The target is a TetR/AcrR family transcriptional regulator C-terminal domain-containing protein from Streptomyces.

Target sequence: MLSVARALRRRLRDHPHLVALVHERGLTDRMFLPAQRVLAREAHAAGLRGERAAEFVRAVQFQVVGHVLVERNRERAPAQHPAQEELRDAVSAGDDPALARALARPVDTERLFTTAVGALVRALLAPREEHPGADGRPGSR

Starting minibinder sequence: GLTEELDEILNNPDLSPDEIDDEVFDFIKDLGEEEIEPLLEIFFKYLQEPILKNFEDDDDDDDDD

Here is the predicted structure of the unmutated complex.
């Protein structure tokens, strides 16, 4: 599952203008239909069905497309990134200068994507408490 | 026509992936929805097929029809 998402991100990263155009024209879902088919088979192989399988497919699609678009924008406009001083004023107004320094550094986008999608997939595949009305167990934690 | 022009860009051996991305973008950025519609399958396939074929089921030559 994670390998499909990583491979798709890398491919789409090679064509950032096309992905952005597809997104701007509202064609992202149509573009992703072949990938949705593969992701649905992966969800089924992992035991997901119905609404949970759909949630998995959509969540992975959104992460792949969202990361590609955001990463492209950061690469094409590096001069628009806030300086550390600006970040300190905006996000560290209390006592977290380490956050401002970290946010000012370049992003390891491949690592971030792998971490984020890995966590997402684990959460979507984990057994979870169903919608409260469905199983009739109130107040369970 | 338009489909042949797109195929020439996508299959041009002298273009890198970045150059293909720019050329296709310039080619289609001004097209309307009716003009772009017949091109969608071609460039969606270009974007994804090289990757997805490694993850697709190989039973497509196993036909009952």
């Amino acid at each position: 599952m994670l390998s499909v998402a990583r491979a798709l991100r890398r491919r789409l990263r090679d064509h950032p203008h096309l992905v952005a155009l597809v997104h701007e024209r509202g064609l992202t879902d149509r573009m992703f239909l072949p990938a949705q088919r593969v992701l649905a088979r992966e969800a089924h192989a992992a035991g997901l069905r119905g609404e949970r399988a759909a949630e998995f497919v959509r969540a992975v699609q959104f992460q792949v497309v969202g990361h590609v678009l955001v990463e492209r924008n950061r690469e094409r406009a590096p001069a628009q990134h806030p300086a550390q001083e600006e970040l300190r004023d905006a996000v560290s107004a209390g006592d977290d200068p380490a956050l401002a320094r970290a946010l000012a550094r370049p992003v390891d986008t491949e690592r971030l994507f792998t971490t984020a999608v890995g966590a997402l997939v684990r959460a979507l595949l984990a057994p979870r408490e169903e919608h409260p009305g469905a199983d009739g167990r109130p107040g369970s934690r | 026509g338009l489909t042949e022009e797109l195929d020439e860009i996508l299959n041009n051996p002298d273009l890198s992936p970045d150059e293909i991305d720019d050329e296709v973008f310039d080619f289609i950025k001004d097209l309307g929805e009716e003009e772009i519609e017949p091109l969608l399958e071609i460039f969606f396939k270009y974007l994804q097929e090289p990757i997805l074929k490694n993850f697709e089921d190989d039973d497509d030559d196993d036909d009952d029809d």

All structures here are computer models, and every effect on binding is predicted from them rather than measured.

## Mutant 1: F25Y

For the F25Y mutant, the predicted strength of binding is about the same as for the starting design. F25, in the binder's second helix, packs against target H17 and L21, and tyrosine keeps both contacts. The ring appears to do the work, with the added hydroxyl contributing little. The starting design is retained.

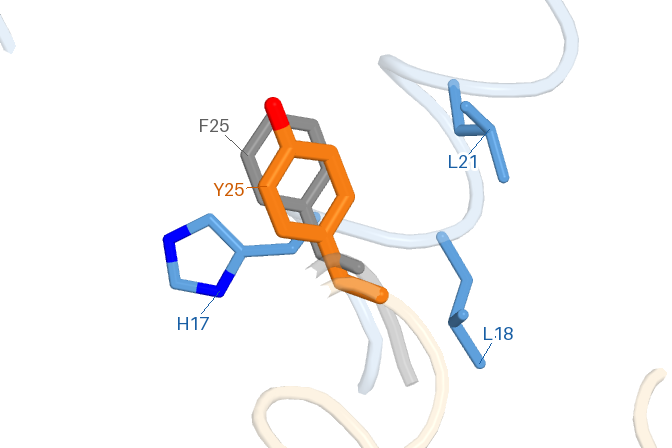
F25Y beside target H17, L18 and L21, with the old side chain in gray, the new one in orange and target residues in blue. Dashes in these pictures mark polar contacts in a single prediction; the text counts only contacts that most of the models share.

## Mutant 2: L47H/L52Y/D57E

Relative to the best design so far, L47H/L52Y/D57E reduces predicted binding. All three positions lie in the binder's third helix. L47 packs against target L12, H15 and M31, L52 lies on target L8, P34, A35 and V38, and D57 forms a salt bridge with target R41. The mutant cannot be placed on the target with confidence, so its contacts are unknown. A polar histidine or a bulky tyrosine may fit these largely hydrophobic sites poorly, but their effects cannot be separated. The mutant is set aside.

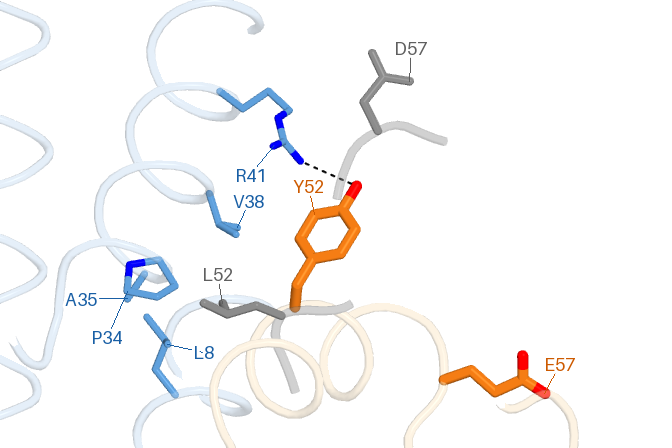
L52Y and D57E with target L8, P34, A35, V38 and R41.

## Mutant 3: L47Q

With L47Q, the binder is expected to hold the target less firmly. Besides packing on target L12, H15 and M31, the original leucine hydrogen-bonds through its backbone to target R11. No reliable pose emerges with glutamine. Since this substitution stands alone, it shows that position 47 matters, probably because burying an amide without hydrogen-bond partners is costly where burying a hydrocarbon is favorable. L47 stays.

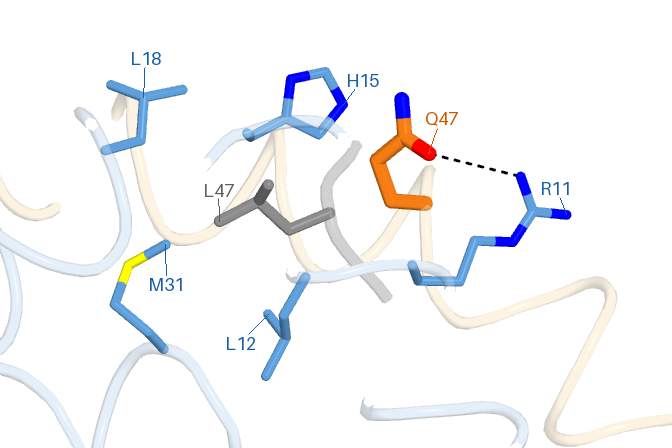
L47Q among target R11, L12, H15, L18 and M31.

## Mutant 4: P17R/F25A/L40A

The prediction for P17R/F25A/L40A is a loss of binding. Binder P17 only grazes target D14 and H15, whereas F25 covers target H17 and L21, and L40, in the third helix, rests on target L27. The mutant's placement is uncertain. Two alanines remove much hydrophobic surface, which is a plausible cause, although the arginine could also contribute. None of the three is kept.

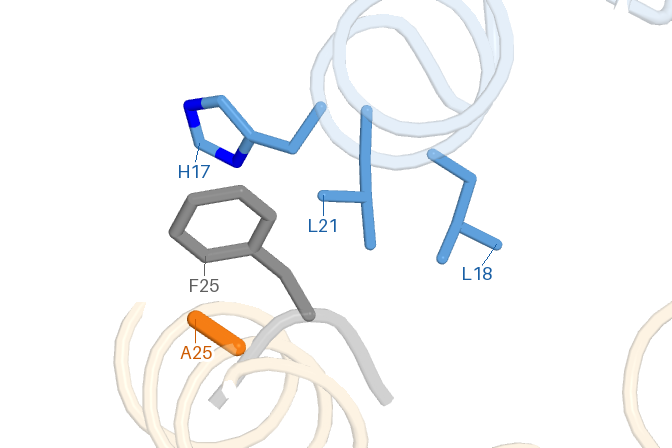
F25A laid onto the earlier design's pose, with target H17, L18 and L21.

## Mutant 5: I36D/E56K

Incorporating I36D/E56K is predicted to reduce affinity. Binder I36 packs against target R25, and E56 lies just within reach of target R41. The model yields no dependable complex. Aspartate might in principle pair with R25, but it sacrifices isoleucine's packing and favors helices less, while lysine brings a positive charge near R41. Either could be responsible, and the starting design remains the best so far.

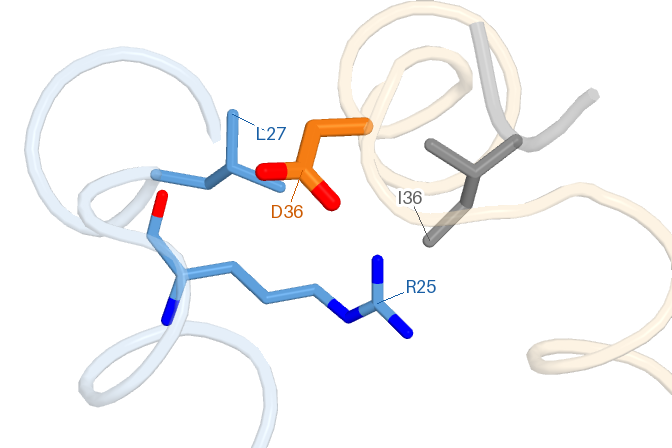
I36D laid onto the earlier design's pose, with target R25 and L27.

## Mutant 6: D57E

The computed effect of D57E, judged against the best design so far, is neutral. Binder D57 forms a salt bridge with target R41, which the longer glutamate scarcely reaches. The bridge therefore seems dispensable, as solvent-exposed ion pairs often are. This also suggests that the loss in mutant 2 came from L47H, L52Y or both. D57 is retained.

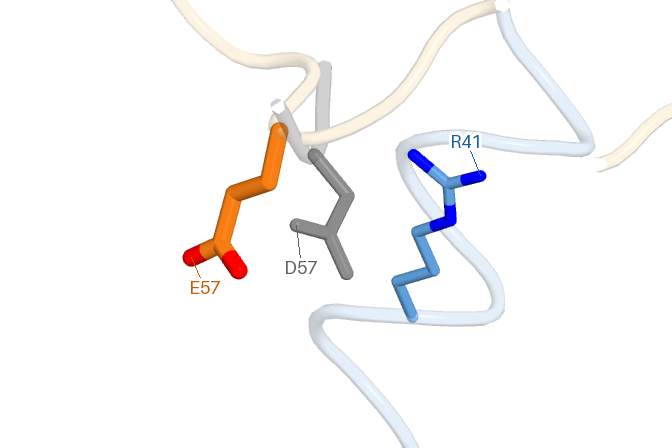
D57E beside target R41.

## Mutant 7: D18S/F43I

For the D18S/F43I mutant, predicted binding grows much stronger. Position 18, in the binder's second helix, makes only glancing contact with target D14 as either aspartate or serine. Binder F43 packs on target V22, but isoleucine has no persistent contact, and the backbone hydrogen bonds from binder I28 and K29 to target R25 disappear. The contacts thus do not explain the gain. Serine may relieve repulsion with D14, or isoleucine may let the helices settle better. Both substitutions are carried forward in the new best design so far.

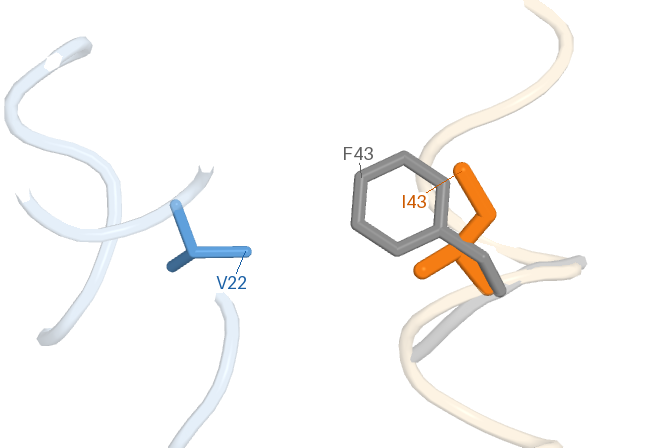
F43I beside target V22.

## Mutant 8: L47E/L52D/D59N

Compared with the best design so far, L47E/L52D/D59N weakens modelled binding. The binder shifts, and E47, having lost leucine's contacts with target R11, L12, H15 and M31, merely brushes target R41. D52 gives up the patch around target P34, and N59 loses a marginal contact with R41. Binder F44 also leaves target V22 and R30. New contacts elsewhere, including binder D21 on target P16 and binder E33 on target L27, do not compensate. Carboxylates are costly to bury, which probably drives these positions off the hydrophobic surface. The mutant is discarded.

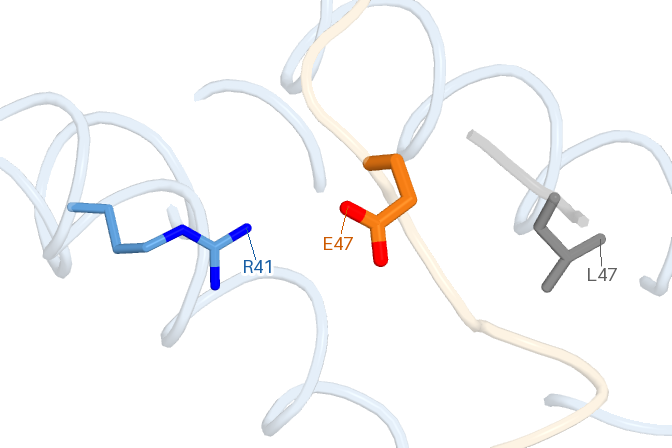
L47E with target R41, the old binder laid onto the new pose.

## Mutant 9: I36Y/L47S/Q48W

With I36Y/L47S/Q48W, the binder is predicted to hold the target far less firmly. Binder I36 is by now only in marginal contact with target R25, but L47 still packs on target L12, H15 and M31, and Q48 hydrogen-bonds to the backbone of target M31 and A35. No trustworthy pose is obtained. Serine is too small and polar to replace leucine's packing, and tryptophan is unlikely to reproduce glutamine's hydrogen bonds. The blame cannot be apportioned, and all three are dropped.

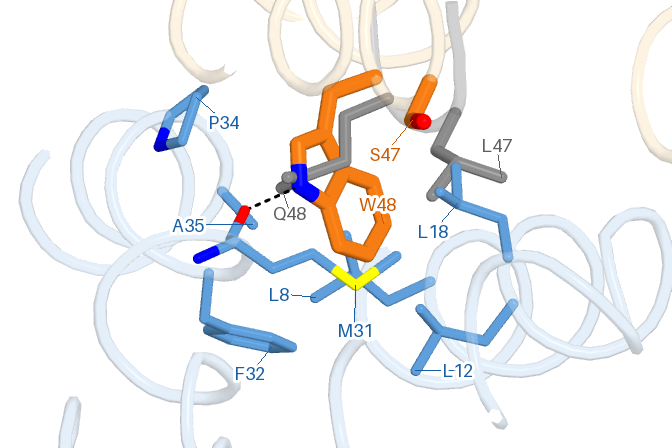
Q48W and L47S with target L8, L12, L18, M31, F32, P34 and A35.

## Mutant 10: D21E/D62A

The prediction for D21E/D62A is a large loss of binding. Binder D21 packs on target H15 and H17 and hydrogen-bonds to H17 and to the backbone of target H17 and L18. D62, in the binder's acidic tail, has no lasting contact. The mutant's pose is unresolved, but D21E is the likelier cause: backbone hydrogen bonds demand precise geometry, and one extra methylene could displace the carboxylate. Neither substitution is kept.

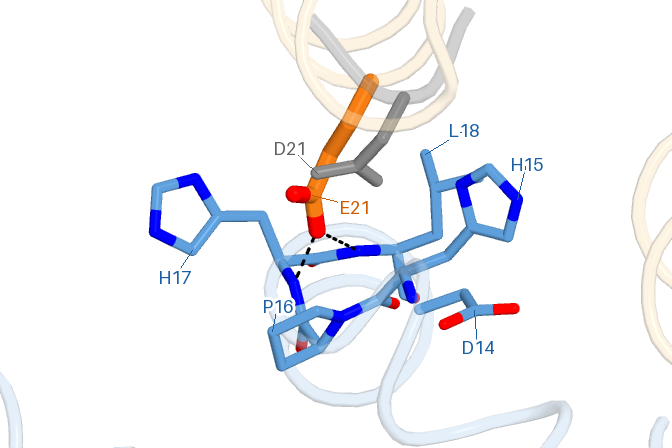
D21E with target D14, H15, P16, H17 and L18.

## Mutant 11: D22Y

Incorporating D22Y is expected to boost affinity. Binder D22 hydrogen-bonds to target H17, whereas tyrosine makes no consistent target contact. Elsewhere, the backbone of binder K29 regains its hydrogen bond to target R25. The benefit appears indirect, perhaps because tyrosine suits the second helix better than another charge in an already acidic stretch, but the contacts do not settle this. The mutant becomes the best design so far.

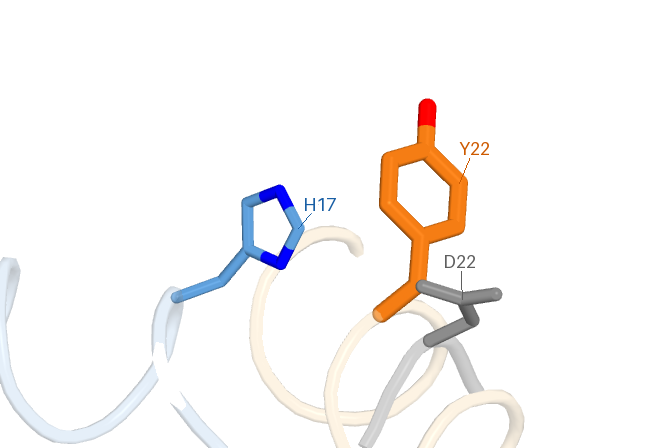
D22Y beside target H17.

## Mutant 12: F44V

The computed effect of F44V, judged against the best design so far, is an improvement. F44, in the binder's third helix, packs on target V22, R30 and M31. Valine keeps these and adds target L27 as the pose shifts. Binder L40 now reaches target L21, binder E33 forms a salt bridge with target R25, and the backbone of binder P17 hydrogen-bonds to target H15. In exchange, binder F25 leaves L21, and the backbones of binder K29 and L31 release R25. The smaller side chain may allow the helix to sit more snugly. F44V is carried forward.

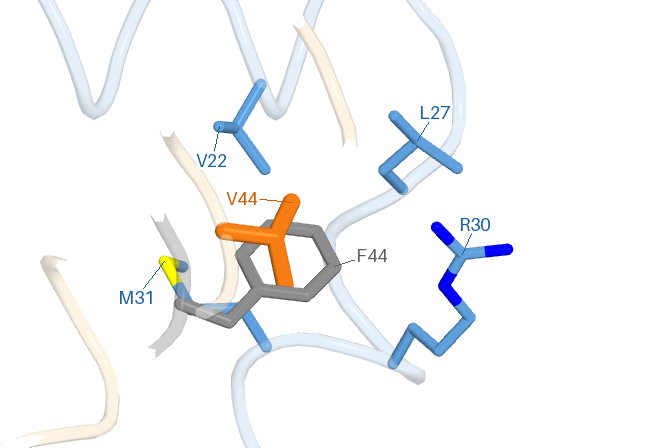
F44V among target V22, L27, R30 and M31.

## Mutant 13: V24A/P50V/N54V

For the V24A/P50V/N54V mutant, the predicted strength of binding grows. Binder A24 keeps valine's contact with target L18. In the third helix, V50 adds target H15 to proline's contact with target R11, and V54 packs on target A7, L8 and R11, where asparagine had no stable contact. Binder I51 also gains packing on target L8, L12 and M31, although binder Y46 loses R11 and the P17 hydrogen bond disappears. Removing a proline may regularize the helix while V54 extends its hydrophobic face, but neither is tested alone. All three enter the best design so far.

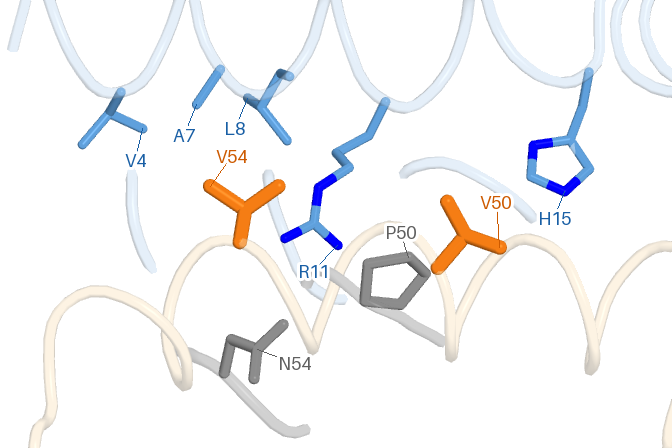
N54V and P50V with target V4, A7, L8, R11 and H15, the old binder laid onto the new pose.

## Mutant 14: A24H/F25Q

Relative to the best design so far, A24H/F25Q sharply reduces predicted binding. Binder H24 keeps alanine's contact with target L18 and adds target H17, while Q25 preserves phenylalanine's packing on H17 and adds a hydrogen bond to it. The only contact lost is that of binder I28 with target L21, which hardly explains so large an effect. Histidine may crowd a small site, or the ring at 25 may be needed, consistent with mutants 1 and 4. The pair is rejected.

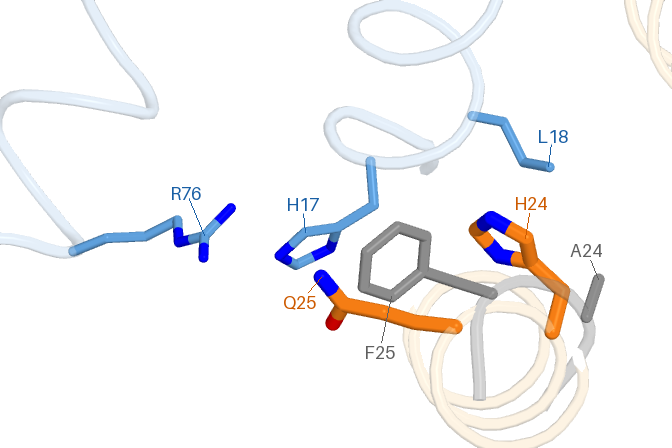
A24H and F25Q with target H17, L18 and R76.

## Mutant 15: E33M

With E33M, the binder is expected to hold the target about as firmly as before. E33, in the binder's third helix, forms a salt bridge with target R25, which methionine only skims. A bridge between binder D57 and target R11 is lost as well. As in mutant 6, peripheral ion pairs seem to contribute little. E33 is retained.

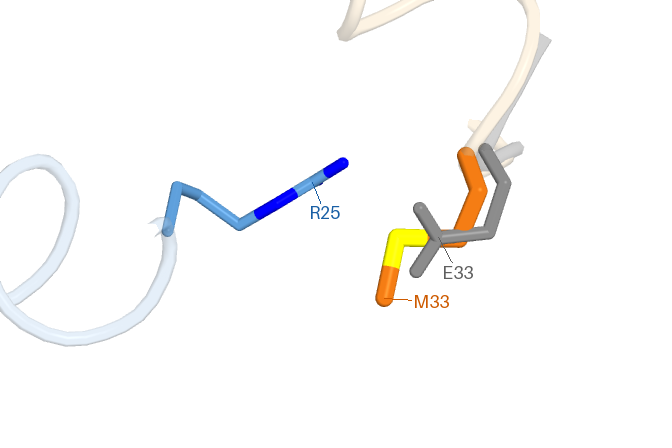
E33M beside target R25.

## Mutant 16: I28Q/L40I/L52F

The prediction for I28Q/L40I/L52F is a large loss of binding. Binder I28 packs on target L21, whereas glutamine only approaches target R25. I40 keeps leucine's contacts with L21 and R25 but loses target L27, and F52 touches target P34 as leucine did. The pose shifts, bringing binder L10 onto target L18 but costing binder D21 its packing on target H15 and its hydrogen bond to the target H17 backbone. Poorer hydrophobic coverage and a disturbed D21 may both contribute, though no single substitution can be blamed. The mutant is not kept.

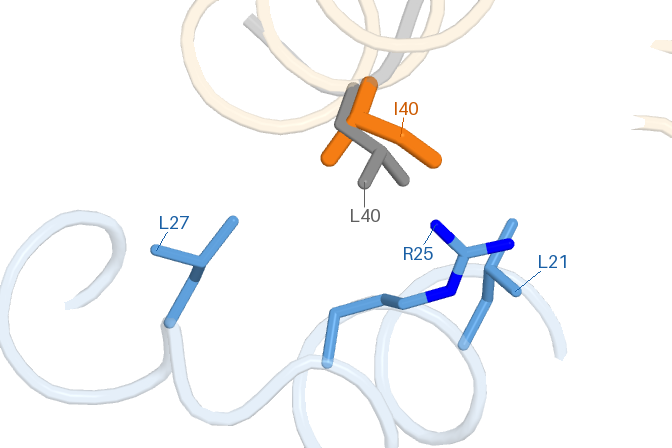
L40I with target L21, R25 and L27.

## What the target favors

The best design overall is mutant 13, which carries D18S/D22Y/V24A/F43I/F44V/P50V/N54V. It is predicted to bind far better than the starting design, and its interface is modelled with confidence.

Final sequence: GLTEELDEILNNPDLSPSEIDYEAFDFIKDLGEEEIEPLLEIIVKYLQEVILKVFEDDDDDDDDD

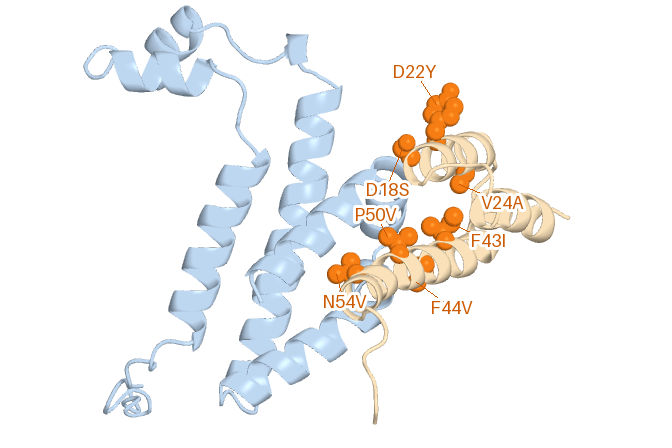
The whole final complex, with the target in pale blue, the binder in pale orange and side chains that differ from the start as orange spheres.

The predictions favor a continuous hydrophobic face along the binder's third helix. L47 is central, packing in the final model on target H15, L18, V19, V22 and M31, and every mutant with a polar or charged residue there fares worse. On one side, binder L40, I43 and V44 cover target L18, L21, V22 and L27, with valine preferred to phenylalanine at 44. On the other, binder V50, I51, L52, V54 and F55 cover the surface from target V4 to L12 and from M31 to V38. Moderately sized aliphatic side chains suit most of this face, although I51 and F55 are never varied.

In the binder's second helix, the models favor a small residue at 24, an aromatic ring at 25 and a hydrophobic side chain at 28, with aspartate avoided at 22. The polar contacts most worth preserving appear to be those of binder D21 and Q48 with the target backbone. Apart from D22Y and the tolerated F25Y, this guidance rests on combined substitutions. The salt bridges at binder positions 33 and 57 seem optional. The predictions argue against burying polar groups in the hydrophobic face, lengthening D21, or assuming that an added hydrogen bond will strengthen binding.